A phenylalanine on a loop marked this site on a bacterial nucleotidyltransferase, with charged strand residues on one side and a partly hydrophobic helical surface on the other. All structures and binding outcomes described here came from computation, not experiment.

Target sequence: MPAQEIAAFCRRHGVARLALFGSILRDDFGPESDVDVFVEFHPYVRHSPLDLGGMRVELRQLLGRQAGLETLEDLCDQVVQEAKTLCAA

Starting binder, a helical miniprotein of 89 residues: MSRAARILARLAEGFEKTKDPEQKLFIFEIMVTAARKSPRYMRQIMMLAARKMSEEGLRELLERLRRRGFSEEELKRLEEMYRSIKAAN

This is the structural model for those sequences.
Amino acid sequence: MPAQEIAAFCRRHGVARLALFGSILRDDFGPESDVDVFVEFHPYVRHSPLDLGGMRVELRQLLGRQAGLETLEDLCDQVVQEAKTLCAA
Amino acid sequence: MSRAARILARLAEGFEKTKDPEQKLFIFEIMVTAARKSPRYMRQIMMLAARKMSEEGLRELLERLRRRGFSEEELKRLEEMYRSIKAAN
């Protein structure tokens, strides 16, 4: 686990907390398994879709494998959008 | 299944499979924060809490949510939901 590089990544992008999960936690995790990364940004930190794409590339390099990236802001937005879709009918 | 539902399901799996207590609390904090505006998702998340989280764990979760800006009314509702689900079982 490249802890120093992960810490530097968090400082560069305004990441307050980071967790690895998904297949890395399963019994069938292996050399070819993907890693899911969940990040929480510091308050008021904003990222564009291009910034998020760049972050995914950096994470793939740091972890040596494909990495999915999820953010708290996006998840909150998805929950709200789901509710609006149900009401808009 | 919606994107929000898929992400929340993966986080719930991460919560159950992660052995690090700090990461378990972080994952749960994320799920509750994301579901703040969704009573349906919040009920599902609190059902998981009632099944897998001790009262001491709940207290720590509520303190973290307070630091995130959850109101005392919101925290009380979450605690009442946890206890109601526990009592039904």

The binder's first two helices lay across target Phe21, Phe38 and Leu75, and its third reached target Val79 and Glu82. Each design edited the best binder so far, the incumbent, and was compared with it.

The first edit was Phe26 to Tyr, in helix 2, where the ring rested on target Arg17, Leu18 and Ala19. It was predicted to strengthen binding, and became the incumbent. Tyrosine kept the packing on Arg17 and Ala19 and hydrogen-bonded to target Glu40. The hydroxyl probably outweighed the loss of binder Glu29's salt bridge to Arg17.

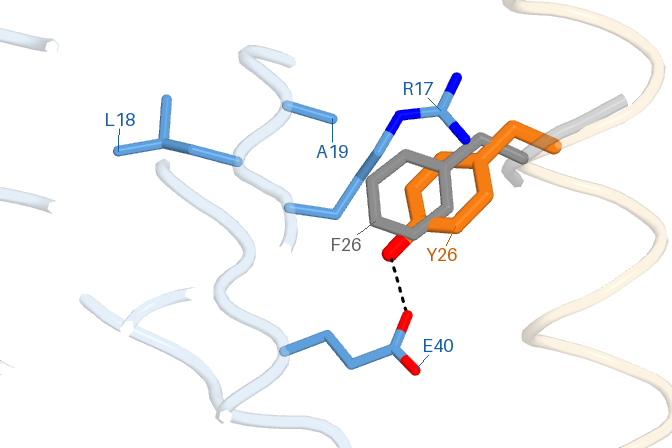
Phe26 to Tyr beside target Arg17, Leu18, Ala19 and Glu40, with the old side chain gray, the new one orange and the target blue. The close-ups each come from a single predicted structure, whose polar contacts are dashed; the discussion ignores those that don't recur across predictions.

Next came Arg10 to Leu with Glu22 to Trp. In helix 1, the arginine lay on target Phe21 and paired with Asp36; in helix 2, the glutamate paired with target Arg17. Predicted binding was reduced. Leucine kept only Phe21, and tryptophan merely grazed Arg17. Losing the salt bridges was a plausible cause, though neither edit was isolated.

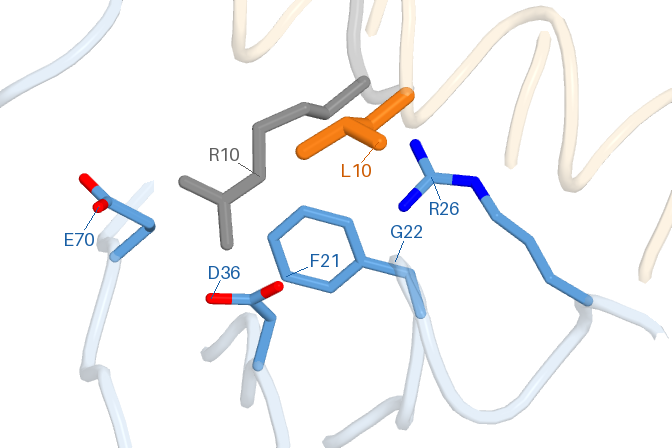
Arg10 to Leu among target Phe21, Gly22, Arg26, Asp36 and Glu70.

Glu13 to Asp shortened a helix 1 side chain that just brushed target Arg26. Predicted binding was unchanged, and the incumbent stayed. Aspartate found no lasting partner, while binder Lys17 settled against Arg26. There had apparently been little to lose.

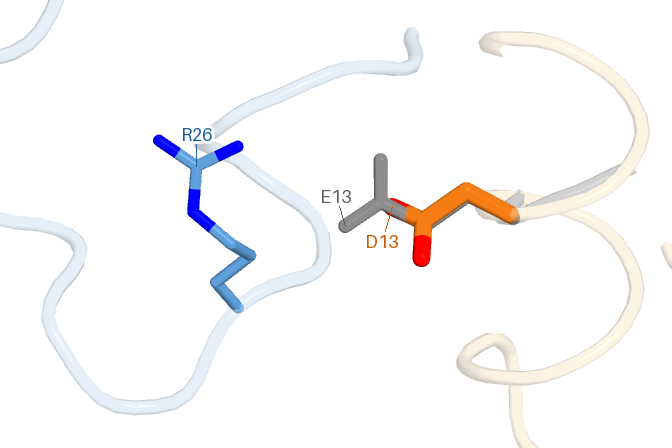
Glu13 to Asp near target Arg26.

Ala4 to Leu was combined with Tyr26 to Phe. The alanine, in helix 1, sat against target Gln78 and Val79, and the tyrosine bonded to target Glu40. The pair was predicted to impair binding severely, and the complex could not be modelled reliably. Because the starting binder had accommodated Phe26, crowding by leucine was the likelier culprit.

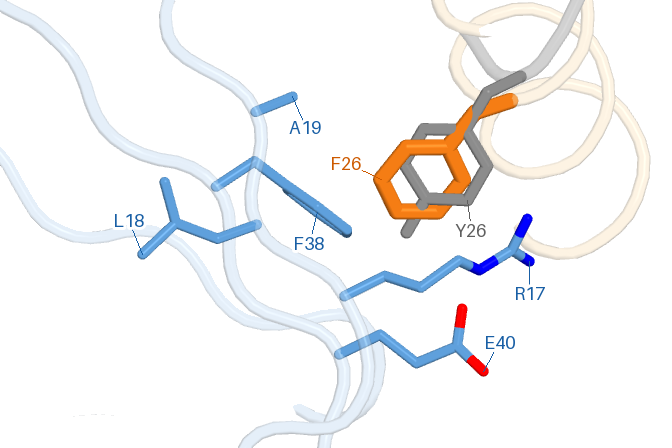
Tyr26 to Phe beside target Arg17, Leu18, Ala19, Phe38 and Glu40.

Leu48 to Phe altered a helix 3 residue with no consistent target contact. It was predicted to weaken binding. Phenylalanine also stayed clear of the target, so the contacts offered no explanation.

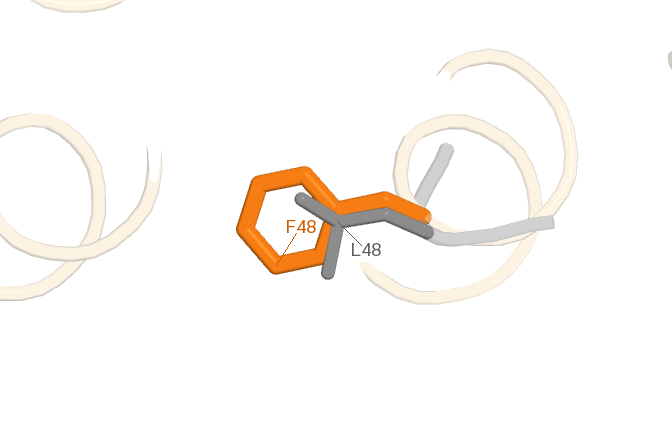
Leu48 to Phe, with no target residue near enough to draw.

Another design joined Arg3 to Tyr with Arg40 to Tyr. Arg3, in helix 1, formed salt bridges with target Glu70 and Asp74 and leaned on Gln78; Arg40, in helix 3, skimmed target Glu82. Predicted binding held level, and neither edit was kept. Tyr3 hydrogen-bonded to Glu70 and packed against it, Leu75 and Gln78, perhaps compensating for the lost charge. Tyr40 made no stable contact.

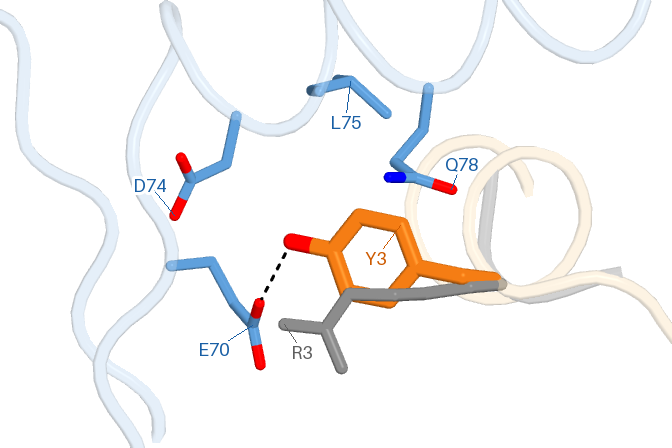
Arg3 to Tyr beside target Glu70, Asp74, Leu75 and Gln78.

Ala4 to Ser and Ala34 to Val changed residues resting, respectively, on target Gln78 and Val79 and, from helix 2, on target Leu75. Predicted binding was reduced. Serine hydrogen-bonded to target Glu82 and valine still met Leu75, but binder Arg3, Leu8 and Leu11 lost target Asp74, Leu75 and Phe38, respectively. Either larger side chain might have nudged helix 1 away.

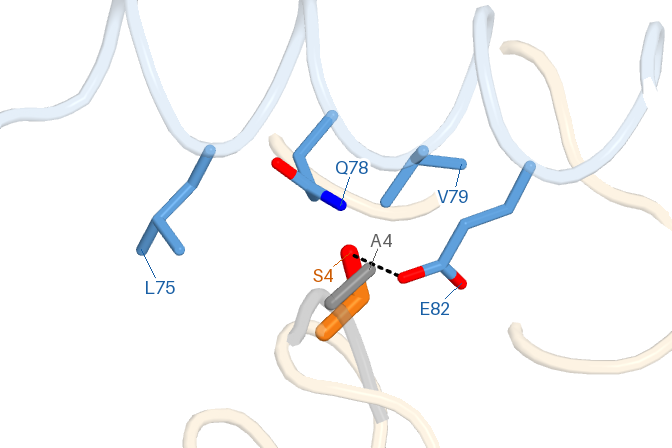
Ala4 to Ser near target Leu75, Gln78, Val79 and Glu82.

Ser2 to Ala came with Leu11 to Gln. The serine, just before helix 1, hydrogen-bonded to target Glu82, and the leucine, within that helix, nestled against target Phe21 and Phe38. The design was predicted to weaken binding drastically, and no dependable bound arrangement emerged. A polar amide would suit that aromatic patch poorly, although the missing serine hydroxyl could also have mattered.

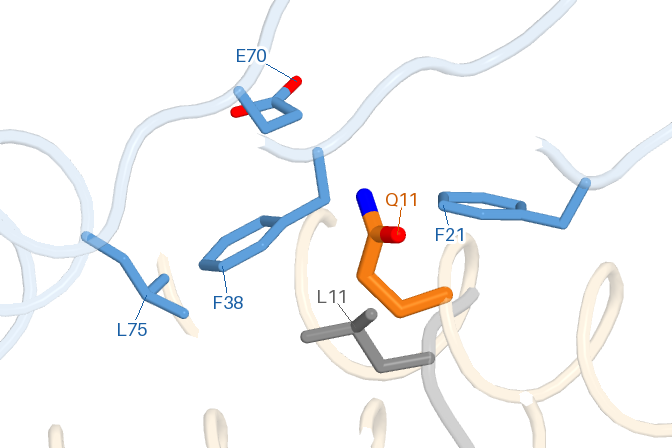
Leu11 to Gln among target Phe21, Phe38, Glu70 and Leu75.

Gln23 to His and Ile27 to Leu both fell in helix 2. The glutamine lightly touched target Ala19 and Leu20, while the isoleucine had no regular partner. Together they were predicted to improve binding, and both entered the incumbent. Histidine hydrogen-bonded to the backbone of Leu20 and packed on target Leu25, as binder Thr18 now did too. Leucine only brushed target Ala19, Leu20 and Phe21. The contacts suggested histidine contributed more, but it was not tested alone.

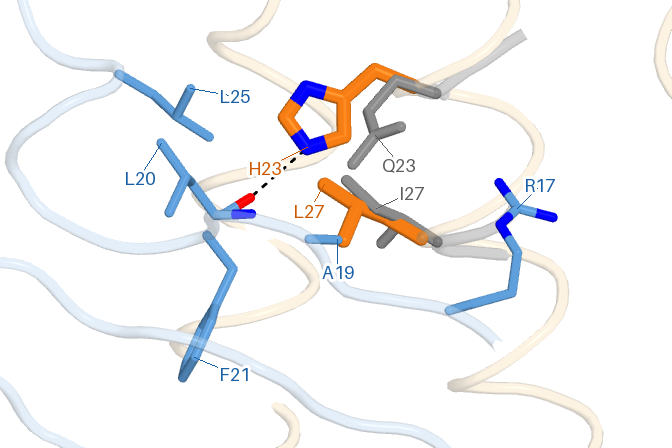
Gln23 to His and Ile27 to Leu beside target Arg17, Ala19, Leu20, Phe21 and Leu25.

The binder's own Leu25, a helix 2 residue without persistent target contact, was edited to Phe. Predicted binding was unchanged, and the edit was dropped. The ring likewise engaged nothing on the target, probably explaining the indifference.

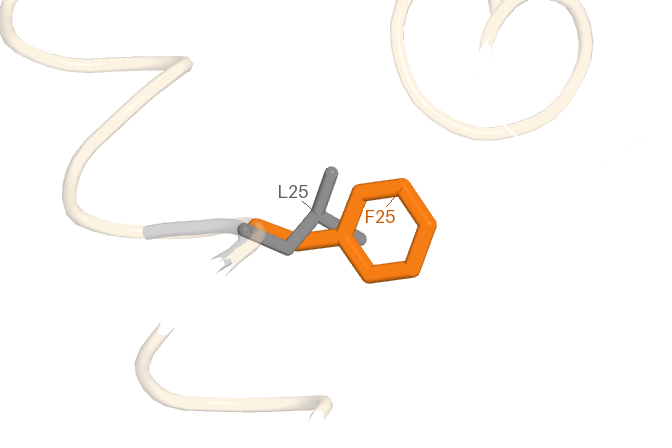
Binder Leu25 to Phe, with no target residue within drawing range.

Ala34 to Ile was paired with Arg68 to Lys. The alanine touched target Leu75, and the arginine, in helix 4, paired with target Glu40. The combination was predicted to impair binding. Both contacts survived, and binder Glu29 regained target Arg17 while approaching the like-charged Glu40. However, binder Ala4, Leu8 and Leu11 came off target Val79, Leu75 and Phe38, respectively. The resemblance to the Val34 design suggested that bulk here pried helix 1 loose.

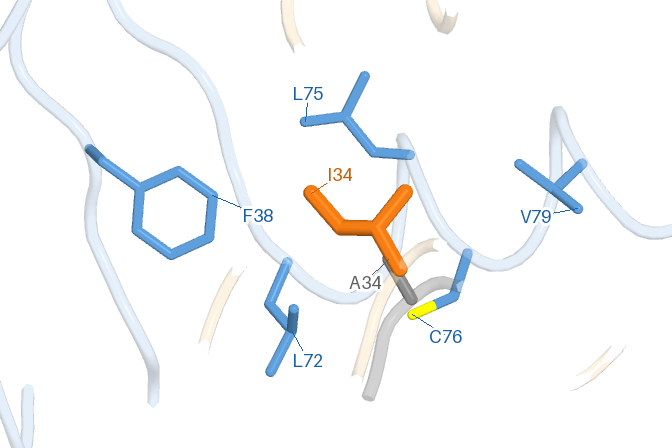
Ala34 to Ile among target Phe38, Leu72, Leu75, Cys76 and Val79.

Arg10 to Lys accompanied Leu27 to Thr. The arginine contacted target Phe21 and Asp36, and the leucine skirted target Ala19, Leu20 and Phe21. Predicted binding stayed about the same, so the incumbent stood. Lysine kept only the Asp36 salt bridge, threonine had no firm contact, and binder Thr18 and Thr33 left target Leu25 and Leu72, respectively. Retaining the charge may have been enough.

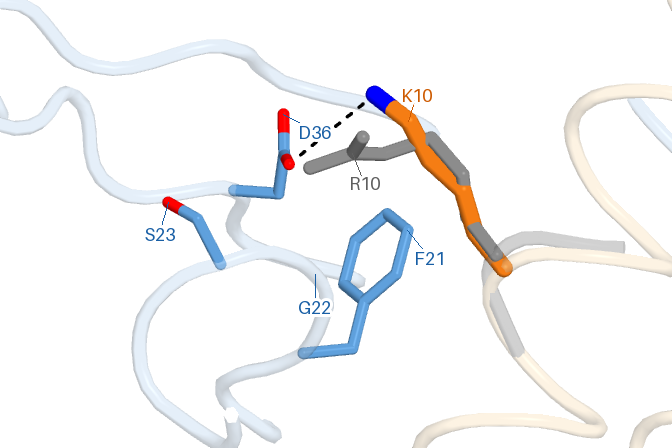
Arg10 to Lys near target Phe21, Gly22, Ser23 and Asp36.

Glu22 to Asp shortened a residue that, in this incumbent, had no reliable partner. Predicted binding was unchanged, and glutamate remained. Aspartate formed a salt bridge with target Arg17, as glutamate had earlier, so either acid seemed adequate.

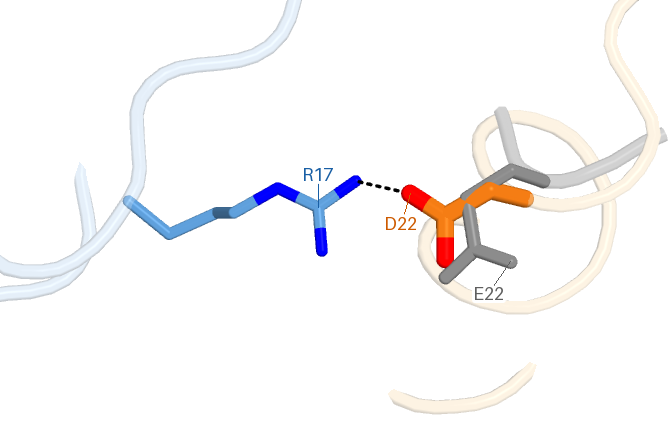
Glu22 to Asp beside target Arg17.

Glu13 to Asp was tried again, with the glutamate now forming a salt bridge to target Arg26. Predicted binding did not shift appreciably, and the edit was set aside. Aspartate only grazed Arg26, suggesting that this ion pair was worth little by itself.

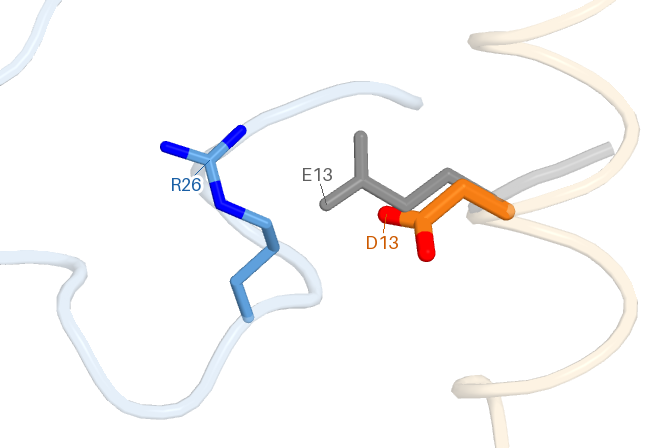
Glu13 to Asp alongside target Arg26.

Ser38 to Thr added a methyl group in the loop after helix 2, where serine just reached target Val79. It was predicted to weaken binding. Threonine packed on Val79, and binder Ala4 gained a backbone hydrogen bond with target Glu82. Yet binder Arg3, Lys37 and Tyr41 lost, respectively, the salt bridge to target Asp74 and packing on Val80 and Glu82. The methyl probably displaced its neighbors.

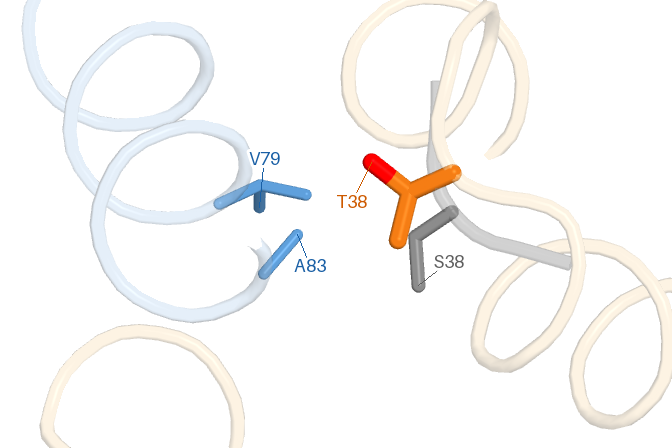
Ser38 to Thr near target Val79 and Ala83.

Arg3 to His replaced the partner of target Glu70 and Asp74. Predicted binding was unchanged, and arginine was retained. Histidine hydrogen-bonded to Glu70 and rested on target Gln78. As with tyrosine, a hydrogen-bonding ring appeared able to substitute for the charge.

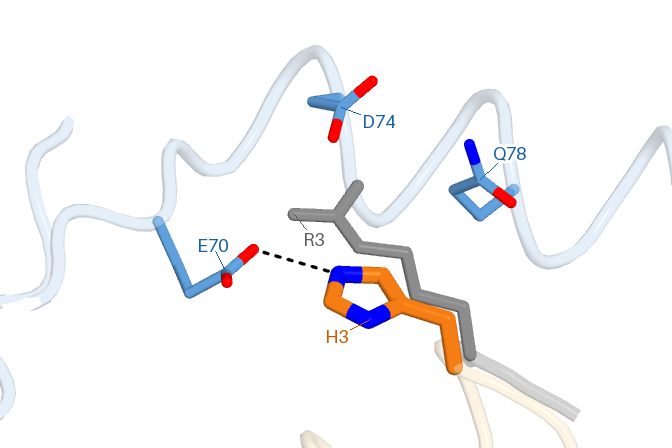
Arg3 to His beside target Glu70, Asp74 and Gln78.

Glu13 to Asp was then combined with Lys17 to Gly, both in helix 1. The glutamate paired with target Arg26, and the lysine lay on target Leu25. The design was predicted to strengthen binding and became the incumbent. Aspartate both packed and paired with Arg26, while glycine scarcely met Leu25. Binder Arg10 gained a backbone-to-backbone hydrogen bond with target Gly22, Leu27 packed on target Phe21, and Arg40 paired with target Glu82. Since Asp13 alone had been neutral, glycine seemed responsible, alone or jointly, perhaps by letting the helix end settle closer.

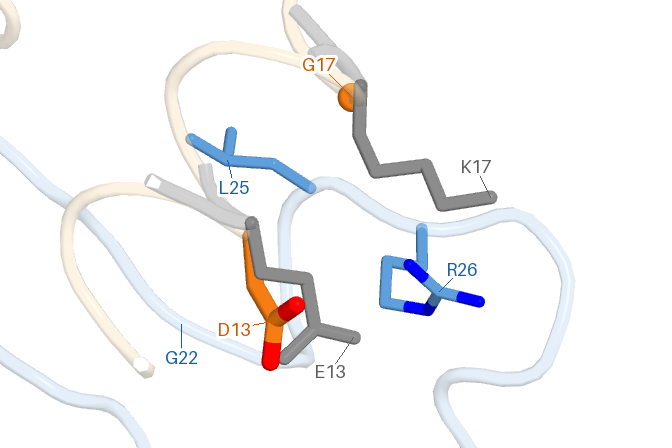
Glu13 to Asp and Lys17 to Gly near target Gly22, Leu25 and Arg26.

That design was the best overall. It carried Asp13, Gly17, His23, Tyr26 and Leu27, with a confidently modelled interface and predicted binding greatly improved over the start.

Final binder: MSRAARILARLADGFEGTKDPEHKLYLFEIMVTAARKSPRYMRQIMMLAARKMSEEGLRELLERLRRRGFSEEELKRLEEMYRSIKAAN

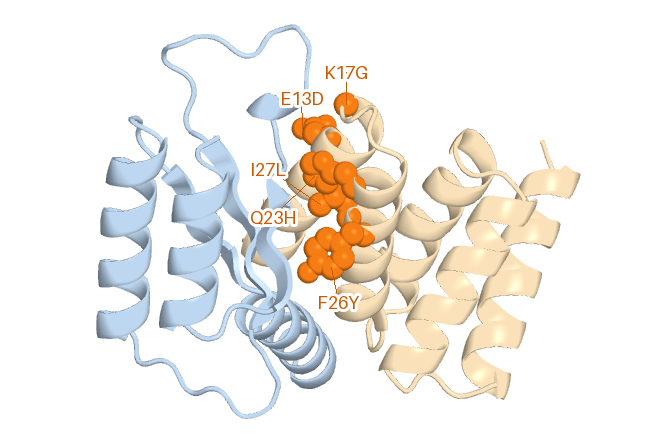
The final complex, with the target pale blue, the binder pale orange and the changed side chains as orange spheres.

The predictions favored a close-fitting hydrophobic center, with binder Ile7, Leu8, Leu11 and Ile30 covering target Phe21, Phe38 and Leu75, and small residues at binder positions 4, 34 and 38. Around it, they favored Tyr26 bonding to target Glu40, His23 with Leu27 by target Leu20 and Phe21, and Gly17 with Asp13 by target Leu25 and Arg26. Workable choices included a positive residue at 10 facing target Asp36, an acid at 22 facing target Arg17, and a hydrogen-bond donor at 3 facing target Glu70. Predicted binding suffered in designs that enlarged the small residues or Leu48, made position 11 polar while removing Ser2, or uncharged positions 10 and 22 together, although paired edits left individual blame uncertain.